# Fitting a helical minibinder to a DUF1905 domain

How does a small protein grip a surface that is both greasy and charged? The target, a DUF1905 domain-containing protein from Acidobacteriaceae, offers tryptophan and methionine side chains amid lysines and arginines. A binder must cover the nonpolar patches while giving partners to the polar groups it takes away from water.

Target sequence: MKQEFKAVLVAKGPKGAWTYLSAPFDVQEVFGSKARVAVAGTINGFPFRNSLMPEGDGTHSMMVSKKLLAGAKAQAGDIVTVSLDRDEEERPVTVPEELQIALKKHSHAAALFATLTPSQKSEYADWVSSAKQAATQASRSAKAIEMLAAGKKHVR

Starting binder: SREIERMVGELEGLFAETEREVRGDPPLYELYQEFRDTFEEAVAANREAEALGLRPEDAPGAFTLAEFQELYRALARFLRRAQ

A model of the two together, with the target as the first chain:
Amino acid sequence: MKQEFKAVLVAKGPKGAWTYLSAPFDVQEVFGSKARVAVAGTINGFPFRNSLMPEGDGTHSMMVSKKLLAGAKAQAGDIVTVSLDRDEEERPVTVPEELQIALKKHSHAAALFATLTPSQKSEYADWVSSAKQAATQASRSAKAIEMLAAGKKHVR
Amino acid sequence: SREIERMVGELEGLFAETEREVRGDPPLYELYQEFRDTFEEAVAANREAEALGLRPEDAPGAFTLAEFQELYRALARFLRRAQ
Repeated sequence: MKQEFKAVLVAKGPKGAWTYLSAPFDVQEVFGSKARVAVAGTINGFPFRNSLMPEGDGTHSMMVSKKLLAGAKAQAGDIVTVSLDRDEEERPVTVPEELQIALKKHSHAAALFATLTPSQKSEYADWVSSAKQAATQASRSAKAIEMLAAGKKHVR
Repeated sequence: SREIERMVGELEGLFAETEREVRGDPPLYELYQEFRDTFEEAVAANREAEALGLRPEDAPGAFTLAEFQELYRALARFLRRAQ
């Protein structure tokens, strides 16, 4: 669930070396995890990918790197406008070898595959990899190319 | 000091272990590098101060024992949670 909020940038750590902001919402309630949560969004309109880190007291914070501070034109002490959501792109999809080979031979299908969400890519990858034999994986990869060429985003 | 050198050795081990775990996660690896840079800068400043015969309180960028203990706790927390 996308979150939009204002937050104060706070200098923390030894000699104030690191800049943080606190999530003003319950991350477990909103994103479903008490642990580290990958997020992506903007600070003052400047895009970022980052992590919400648990503080041990039920709250989460985010370190704002020097690169991100520079891009957002902000510094510790500033109030910034944050927009973020959980970053699903941090779960790389392992594409089985036979599907990789098929995609390399079919640039149009490869382009369509690249536009799929991680969940959609996983459906194709898992279907191909669930076959134990390479010949079956090759056959399923060929069928995957046909489905992608037909504009199908989901495996039947 | 001996306590600081012990903490340095422990952090070097944690950084090495954590690097292997975060290498495949570019946003997290960027944070890791920033924390590592801070660590390396602190160690270098303390060693320079020692070479000049200066107390950490009197050397730019050097860390007193208390400051290094704070650094150690913050870095160890990040490194363990990034794993």

All structures and binding outcomes here come from computation, not measurement.

The binder's second and third helices lie against target Trp18, Met53 and Met63, while the loop between them meets target Pro14 and Lys15. Every substitution is in the binder, and each variant is compared with the parent, the best design so far.

## Ala82 to Val

Ala82, near the end of helix 3, has no steady contact with the target. The Val82 variant is predicted to bind better and becomes the parent. Valine brushes target Met53 and may add a little nonpolar cover, though so light a touch is a thin explanation.

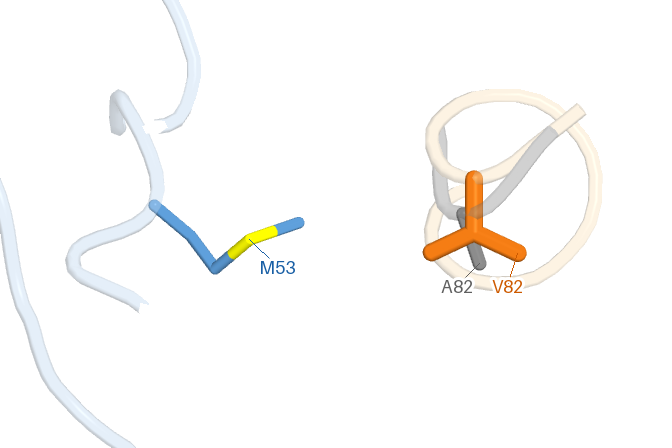
Ala82 to Val beside target Met53, with the old side chain gray, the new one orange and target residues blue. Only one of the repeated predictions is pictured each time, with dashes for its possible hydrogen bonds; only those that persist from model to model count as bonds in the text.

## Glu21 to Asp and Pro27 to Met

Glu21, in helix 1, grazes target Gln120, Lys153 and His154, while Pro27, early in helix 2, rests on target Arg49. The pair probably leaves the binder holding less tightly and is dropped. Asp21 only skims target Ser119, and Met27 lies against target Ala38 instead of Arg49. Losing proline's rigidity may hurt, but either substitution could be responsible.

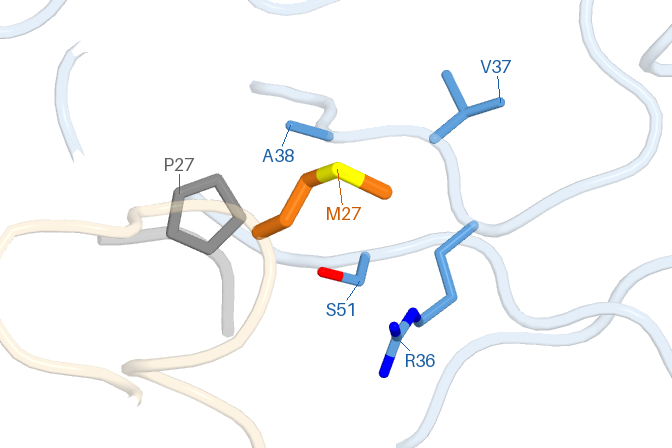
Pro27 to Met, with target Arg36, Val37, Ala38 and Ser51.

## Phe35 to Val and Val82 to Tyr

Phe35, in helix 2, sits against target Trp18 and Met63, and Val82 lightly touches target Met53. The predicted interface is about as good as the parent's, so the parent stays. Val35 keeps both partners, Tyr82 leans on target Arg36 and Met53, and binder Glu67 loses its salt bridge to target Lys15. Gains and losses may cancel.

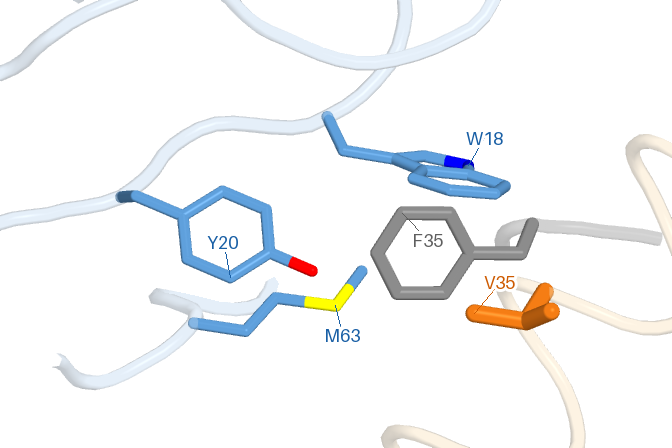
Phe35 to Val, with target Trp18, Tyr20 and Met63.

## Glu34 to Tyr and Thr38 to Gln

Glu34, in helix 2, lies along target Met63, Ser65 and Lys66, forming both a salt bridge and a backbone hydrogen bond with that lysine. Thr38, one turn on, touches and hydrogen-bonds to target Trp18. The pair is a large predicted loss for binding and is discarded. The variant cannot be placed reliably on the target. Two larger side chains may disrupt closely fitted polar contacts, although their effects cannot be separated.

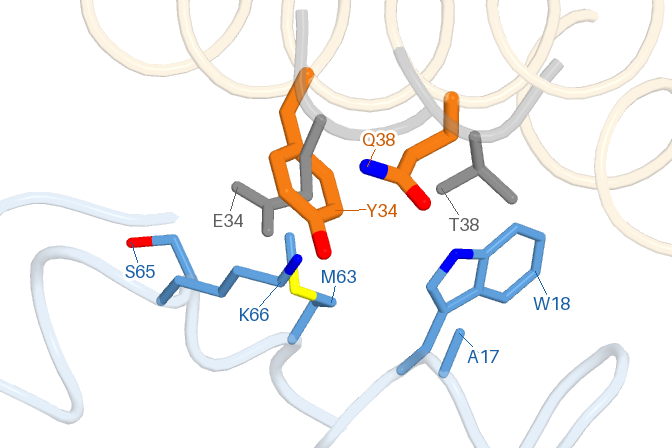
Glu34 to Tyr and Thr38 to Gln, with target Ala17, Trp18, Met63, Ser65 and Lys66.

## Glu40 to Leu and Glu48 to Arg

Neither of these helix 2 glutamates makes steady contact with the target. Together the substitutions raise predicted affinity greatly, and this variant becomes the parent.

The new residues make no steady contact either. Elsewhere, binder Glu67 and Glu70 settle against the target's Gly13 to Lys15 loop, while binder Leu71 leaves target Pro14 and binder Leu75 leaves target Trp18. These shifts do not readily explain the gain. Removing two acids and adding a base might ease repulsion within an acidic binder and steady its helices, but neither substitution is tested alone.

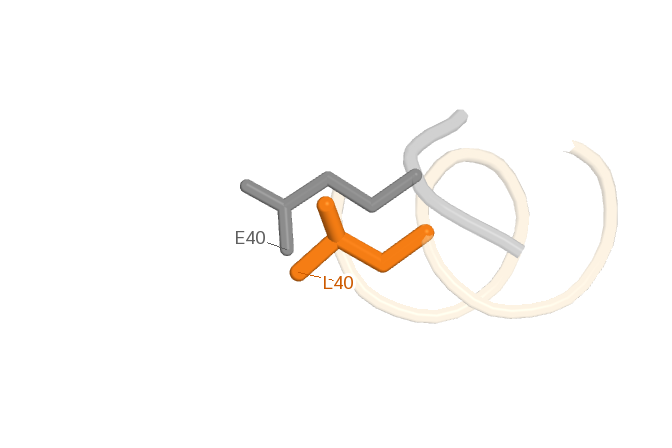
Glu40 to Leu, with no target residue near enough to draw.

## Glu30 to Ser

Glu30, in helix 2, hydrogen-bonds to target Ser65 and lies against it and Lys67. On this prediction, serine would make binding no different, and the parent stays. Ser30 just reaches target Ser65, suggesting that the glutamate's contacts are dispensable, perhaps because water serves as well at this edge.

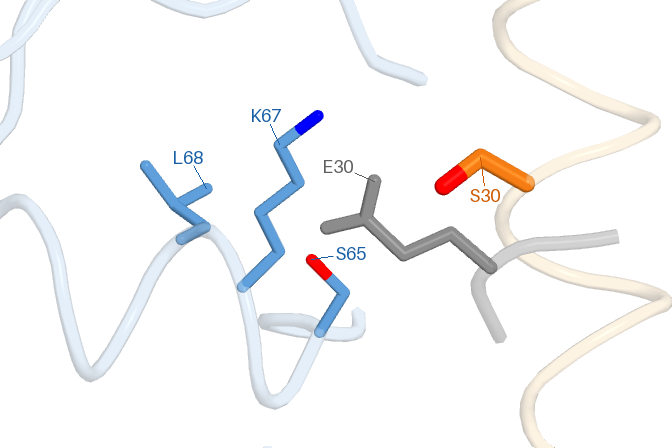
Glu30 to Ser, with target Ser65, Lys67 and Leu68.

## Glu34 to Asp

Glu34 still touches target Met63 and Ser65 and holds Lys66 by both side chain and backbone. The Asp34 variant is expected to bind about as well and is not adopted. One carbon shorter, aspartate gives up the salt bridge and Met63 but keeps its contact with Ser65 and its hydrogen bond to the Lys66 backbone. That bond may matter more than the ion pair.

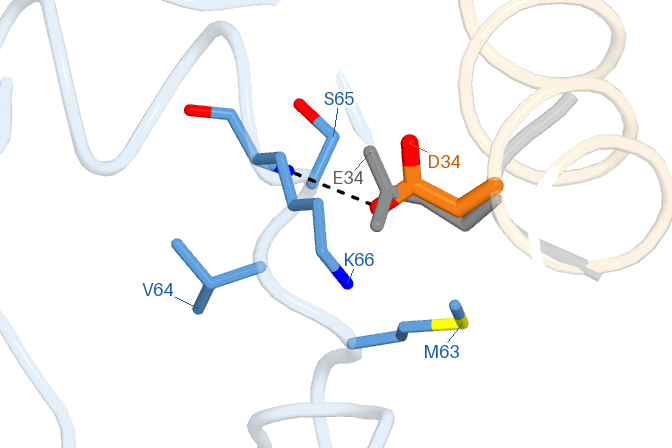
Glu34 to Asp, with target Met63, Val64, Ser65 and Lys66.

## Leu31 to Ile

Leu31, in helix 2, rests on target Met63. Isoleucine probably leaves binding just as tight, so leucine stays. Ile31 meets the same methionine, which is flexible and can plausibly accommodate either branching pattern.

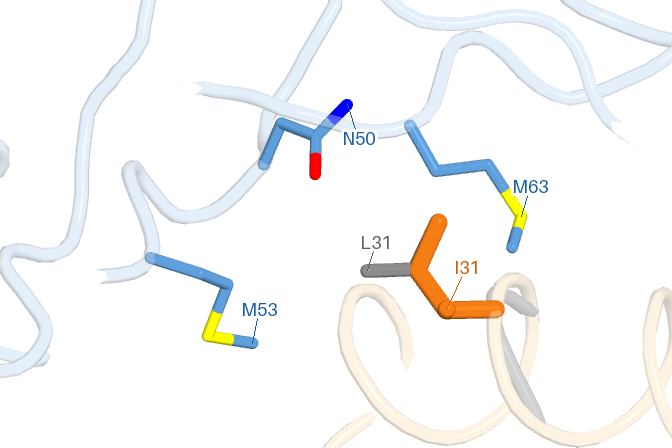
Leu31 to Ile, with target Asn50, Met53 and Met63.

## Leu31 to Val and Glu67 to Tyr

Leu31 covers target Met63, while Glu67, in helix 3, lies on target Pro14 and Lys15 and forms a salt bridge with the lysine. The predicted interface is worse than the parent's, and the pair is dropped. Both new residues keep their neighbours, but the salt bridge goes. Binder Ala62 also loses its backbone hydrogen bond to target Lys15, and binder Phe63 leaves target Pro14. A looser hold on this loop is a plausible cause, though the smaller valine may contribute.

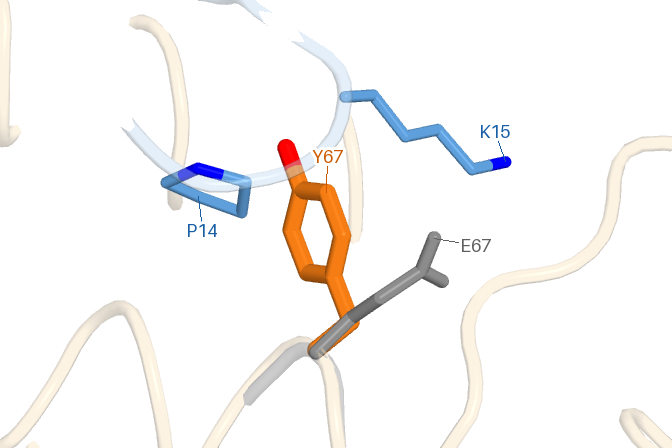
Glu67 to Tyr, with target Pro14 and Lys15.

## Glu30 to Leu and Arg81 to His

Glu30 touches target Ser65 and Lys67, hydrogen-bonding to the serine. Arg81, in helix 3, lies on target Met53 and Pro54 and makes hydrogen bonds involving backbone with target Arg36 and Pro54. The pair is binding-neutral in the model and is not kept. Leu30 touches Ser65 without a hydrogen bond, while His81 reproduces the arginine's contacts. Position 81 apparently does not need arginine's length or full charge.

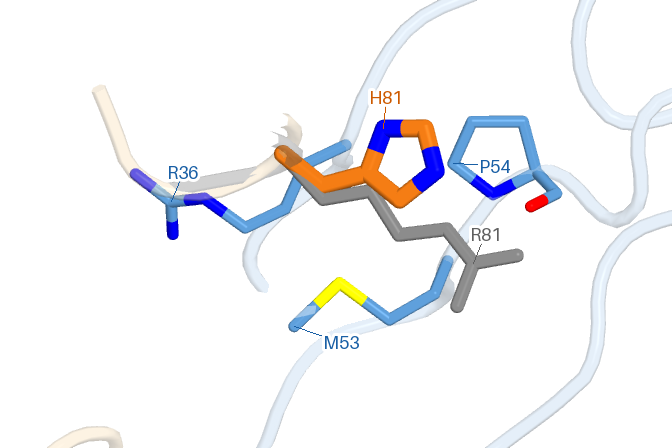
Arg81 to His, with target Arg36, Met53 and Pro54.

## Gly13 to Ala

The binder's Gly13, in helix 1, has no steady target contact. Alanine keeps predicted affinity about the same, and the parent stays. Ala13 also stays clear, although binder Arg20 and Glu21 pick up contacts with target Ser119, Gln120 and His154. Neither these nor alanine's preference for helices brings an evident benefit.

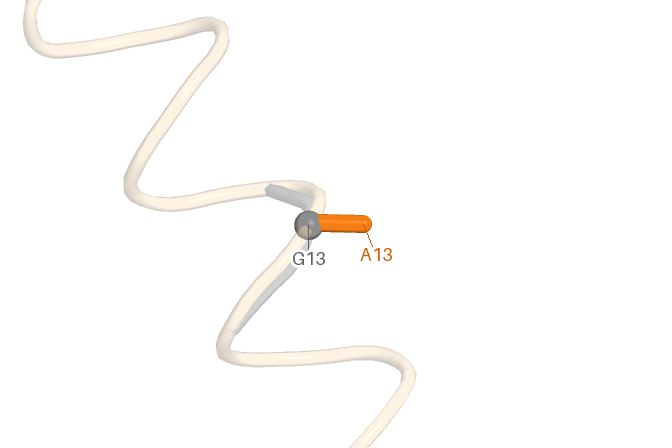
Gly13 to Ala in the binder, with no target residue near enough to draw.

## Glu34 to Met and Ala62 to Thr

Glu34 makes its two polar links to target Lys66, and the backbone of loop residue Ala62 hydrogen-bonds to target Lys15. On this prediction, the pair would weaken binding, so it is dropped. Thr62 preserves its backbone bond. Met34 spreads over target Trp18, Met63, Val64 and Ser65 but loses Lys66 entirely. Nonpolar contact seems a poor replacement for that anchor, though an effect of threonine cannot be excluded.

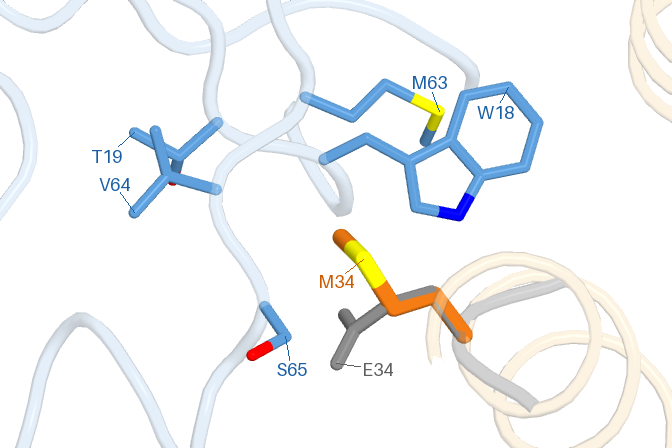
Glu34 to Met, with target Trp18, Thr19, Met63, Val64 and Ser65.

## Glu70 to Pro

Glu70, in helix 3, lies against target Gly13 and Pro14. The Pro70 variant is predicted to bind far worse and is discarded. No dependable bound arrangement emerges. Proline lacks the amide hydrogen that helical bonding requires, so it probably distorts a helix that supplies much of the interface.

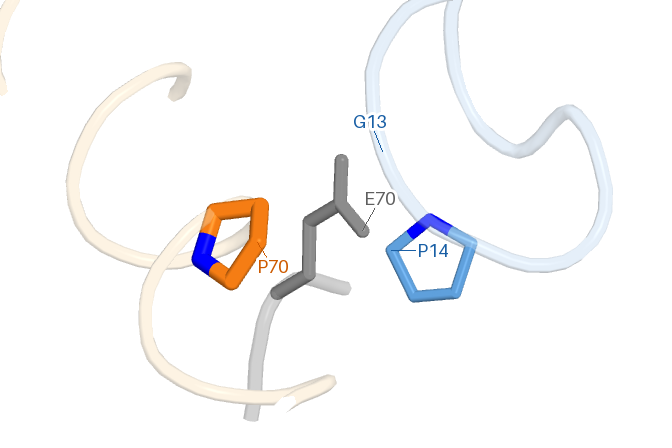
Glu70 to Pro, with target Gly13 and Pro14.

## Leu28 to Ile

Leu28, early in helix 2, leans on target Arg36. Isoleucine probably leaves the binder holding just as tightly, and the parent stays. Ile28 grazes target Arg36, Ser51 and Met53, so several light touches may make up for a firmer one.

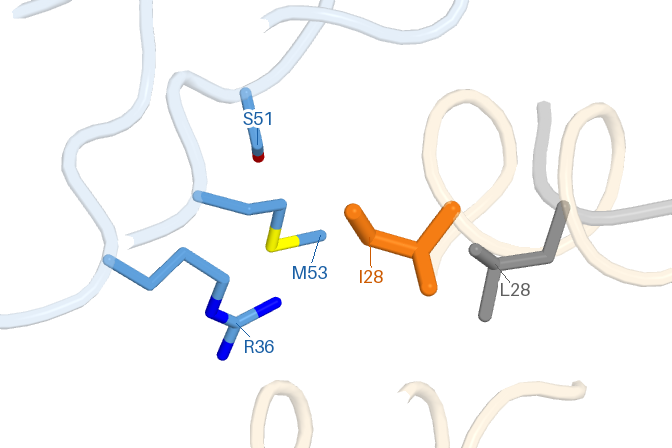
Leu28 to Ile, with target Arg36, Ser51 and Met53.

## Glu34 to Lys and Phe78 to Ile

Glu34 pairs with target Lys66, and Phe78, in helix 3, covers target Met53. The predicted interface is far worse than the parent's, and the pair is discarded. The model finds no convincing placement. Lys34 would bring positive charge toward target Lys66, and Ile78 would offer the methionine less surface; either or both could be responsible.

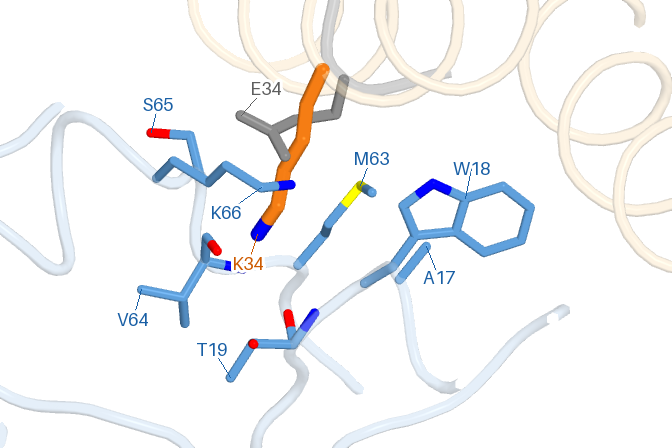
Glu34 to Lys, overlaid on the parent's pose, with target Ala17, Trp18, Thr19 and Met63 to Lys66.

## Leu31 to Asn

Leu31 makes nonpolar contact with target Met63. Asparagine is predicted to be binding-neutral and is not adopted. Asn31 still touches the methionine and adds a hydrogen bond to target Asn50, which may repay the cost of putting an amide there.

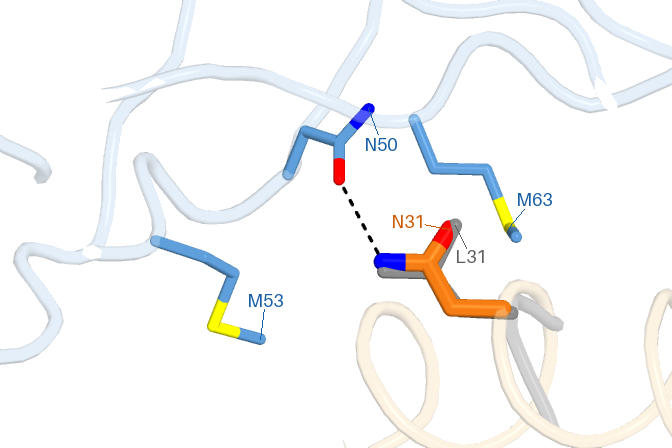
Leu31 to Asn, with target Asn50, Met53 and Met63.

## Val82 to Ala

Val82 now skims target Arg36 and Met53. Restoring alanine leaves predicted affinity about unchanged, and the parent stays. Ala82 hydrogen-bonds to target Arg36 through its backbone. Valine's earlier advantage therefore seems to depend on the surrounding design, or to be less secure than it first appeared.

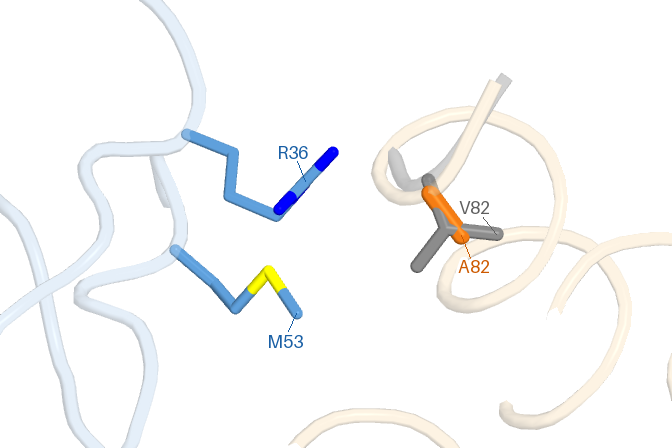
Val82 to Ala, with target Arg36 and Met53.

## The resulting design

The best design carries Glu40 to Leu, Glu48 to Arg and Ala82 to Val. It is predicted to bind far better than the starting binder, with a confidently modelled interface.

Final binder: SREIERMVGELEGLFAETEREVRGDPPLYELYQEFRDTFLEAVAANRRAEALGLRPEDAPGAFTLAEFQELYRALARFLRRVQ

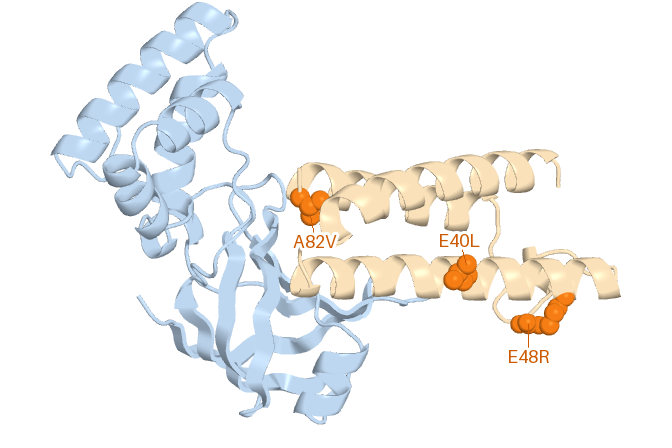
The final complex, with the target pale blue, the binder pale orange and the substituted side chains as orange spheres.

## What this target wants

The predictions favor nonpolar cover flanked by polar anchors. Binder Phe35, Thr38, Leu71 and Ala74 surround target Trp18, Leu31 and Phe35 meet target Met63, and Phe78 covers target Met53. Few of these are tested singly, so their individual importance remains uncertain.

At binder position 34, the predictions favor an acid, Glu or Asp, that reaches the backbone of target Lys66. They also support keeping the hold of binder Ala62, Phe63 and Glu67 on the target's Pro14 and Lys15 loop. Away from the interface, they favor Leu40 and Arg48 together, the largest computed gain.

There is latitude elsewhere in the binder: position 28 accepts Leu or Ile, position 30 needs no charge, position 31 takes Leu, Ile or Asn, position 81 can hydrogen-bond with Arg or His, and position 82 shows no firm preference. The predictions argue against proline at position 70 and, from paired substitutions only, against nonpolar, aromatic or basic residues at position 34.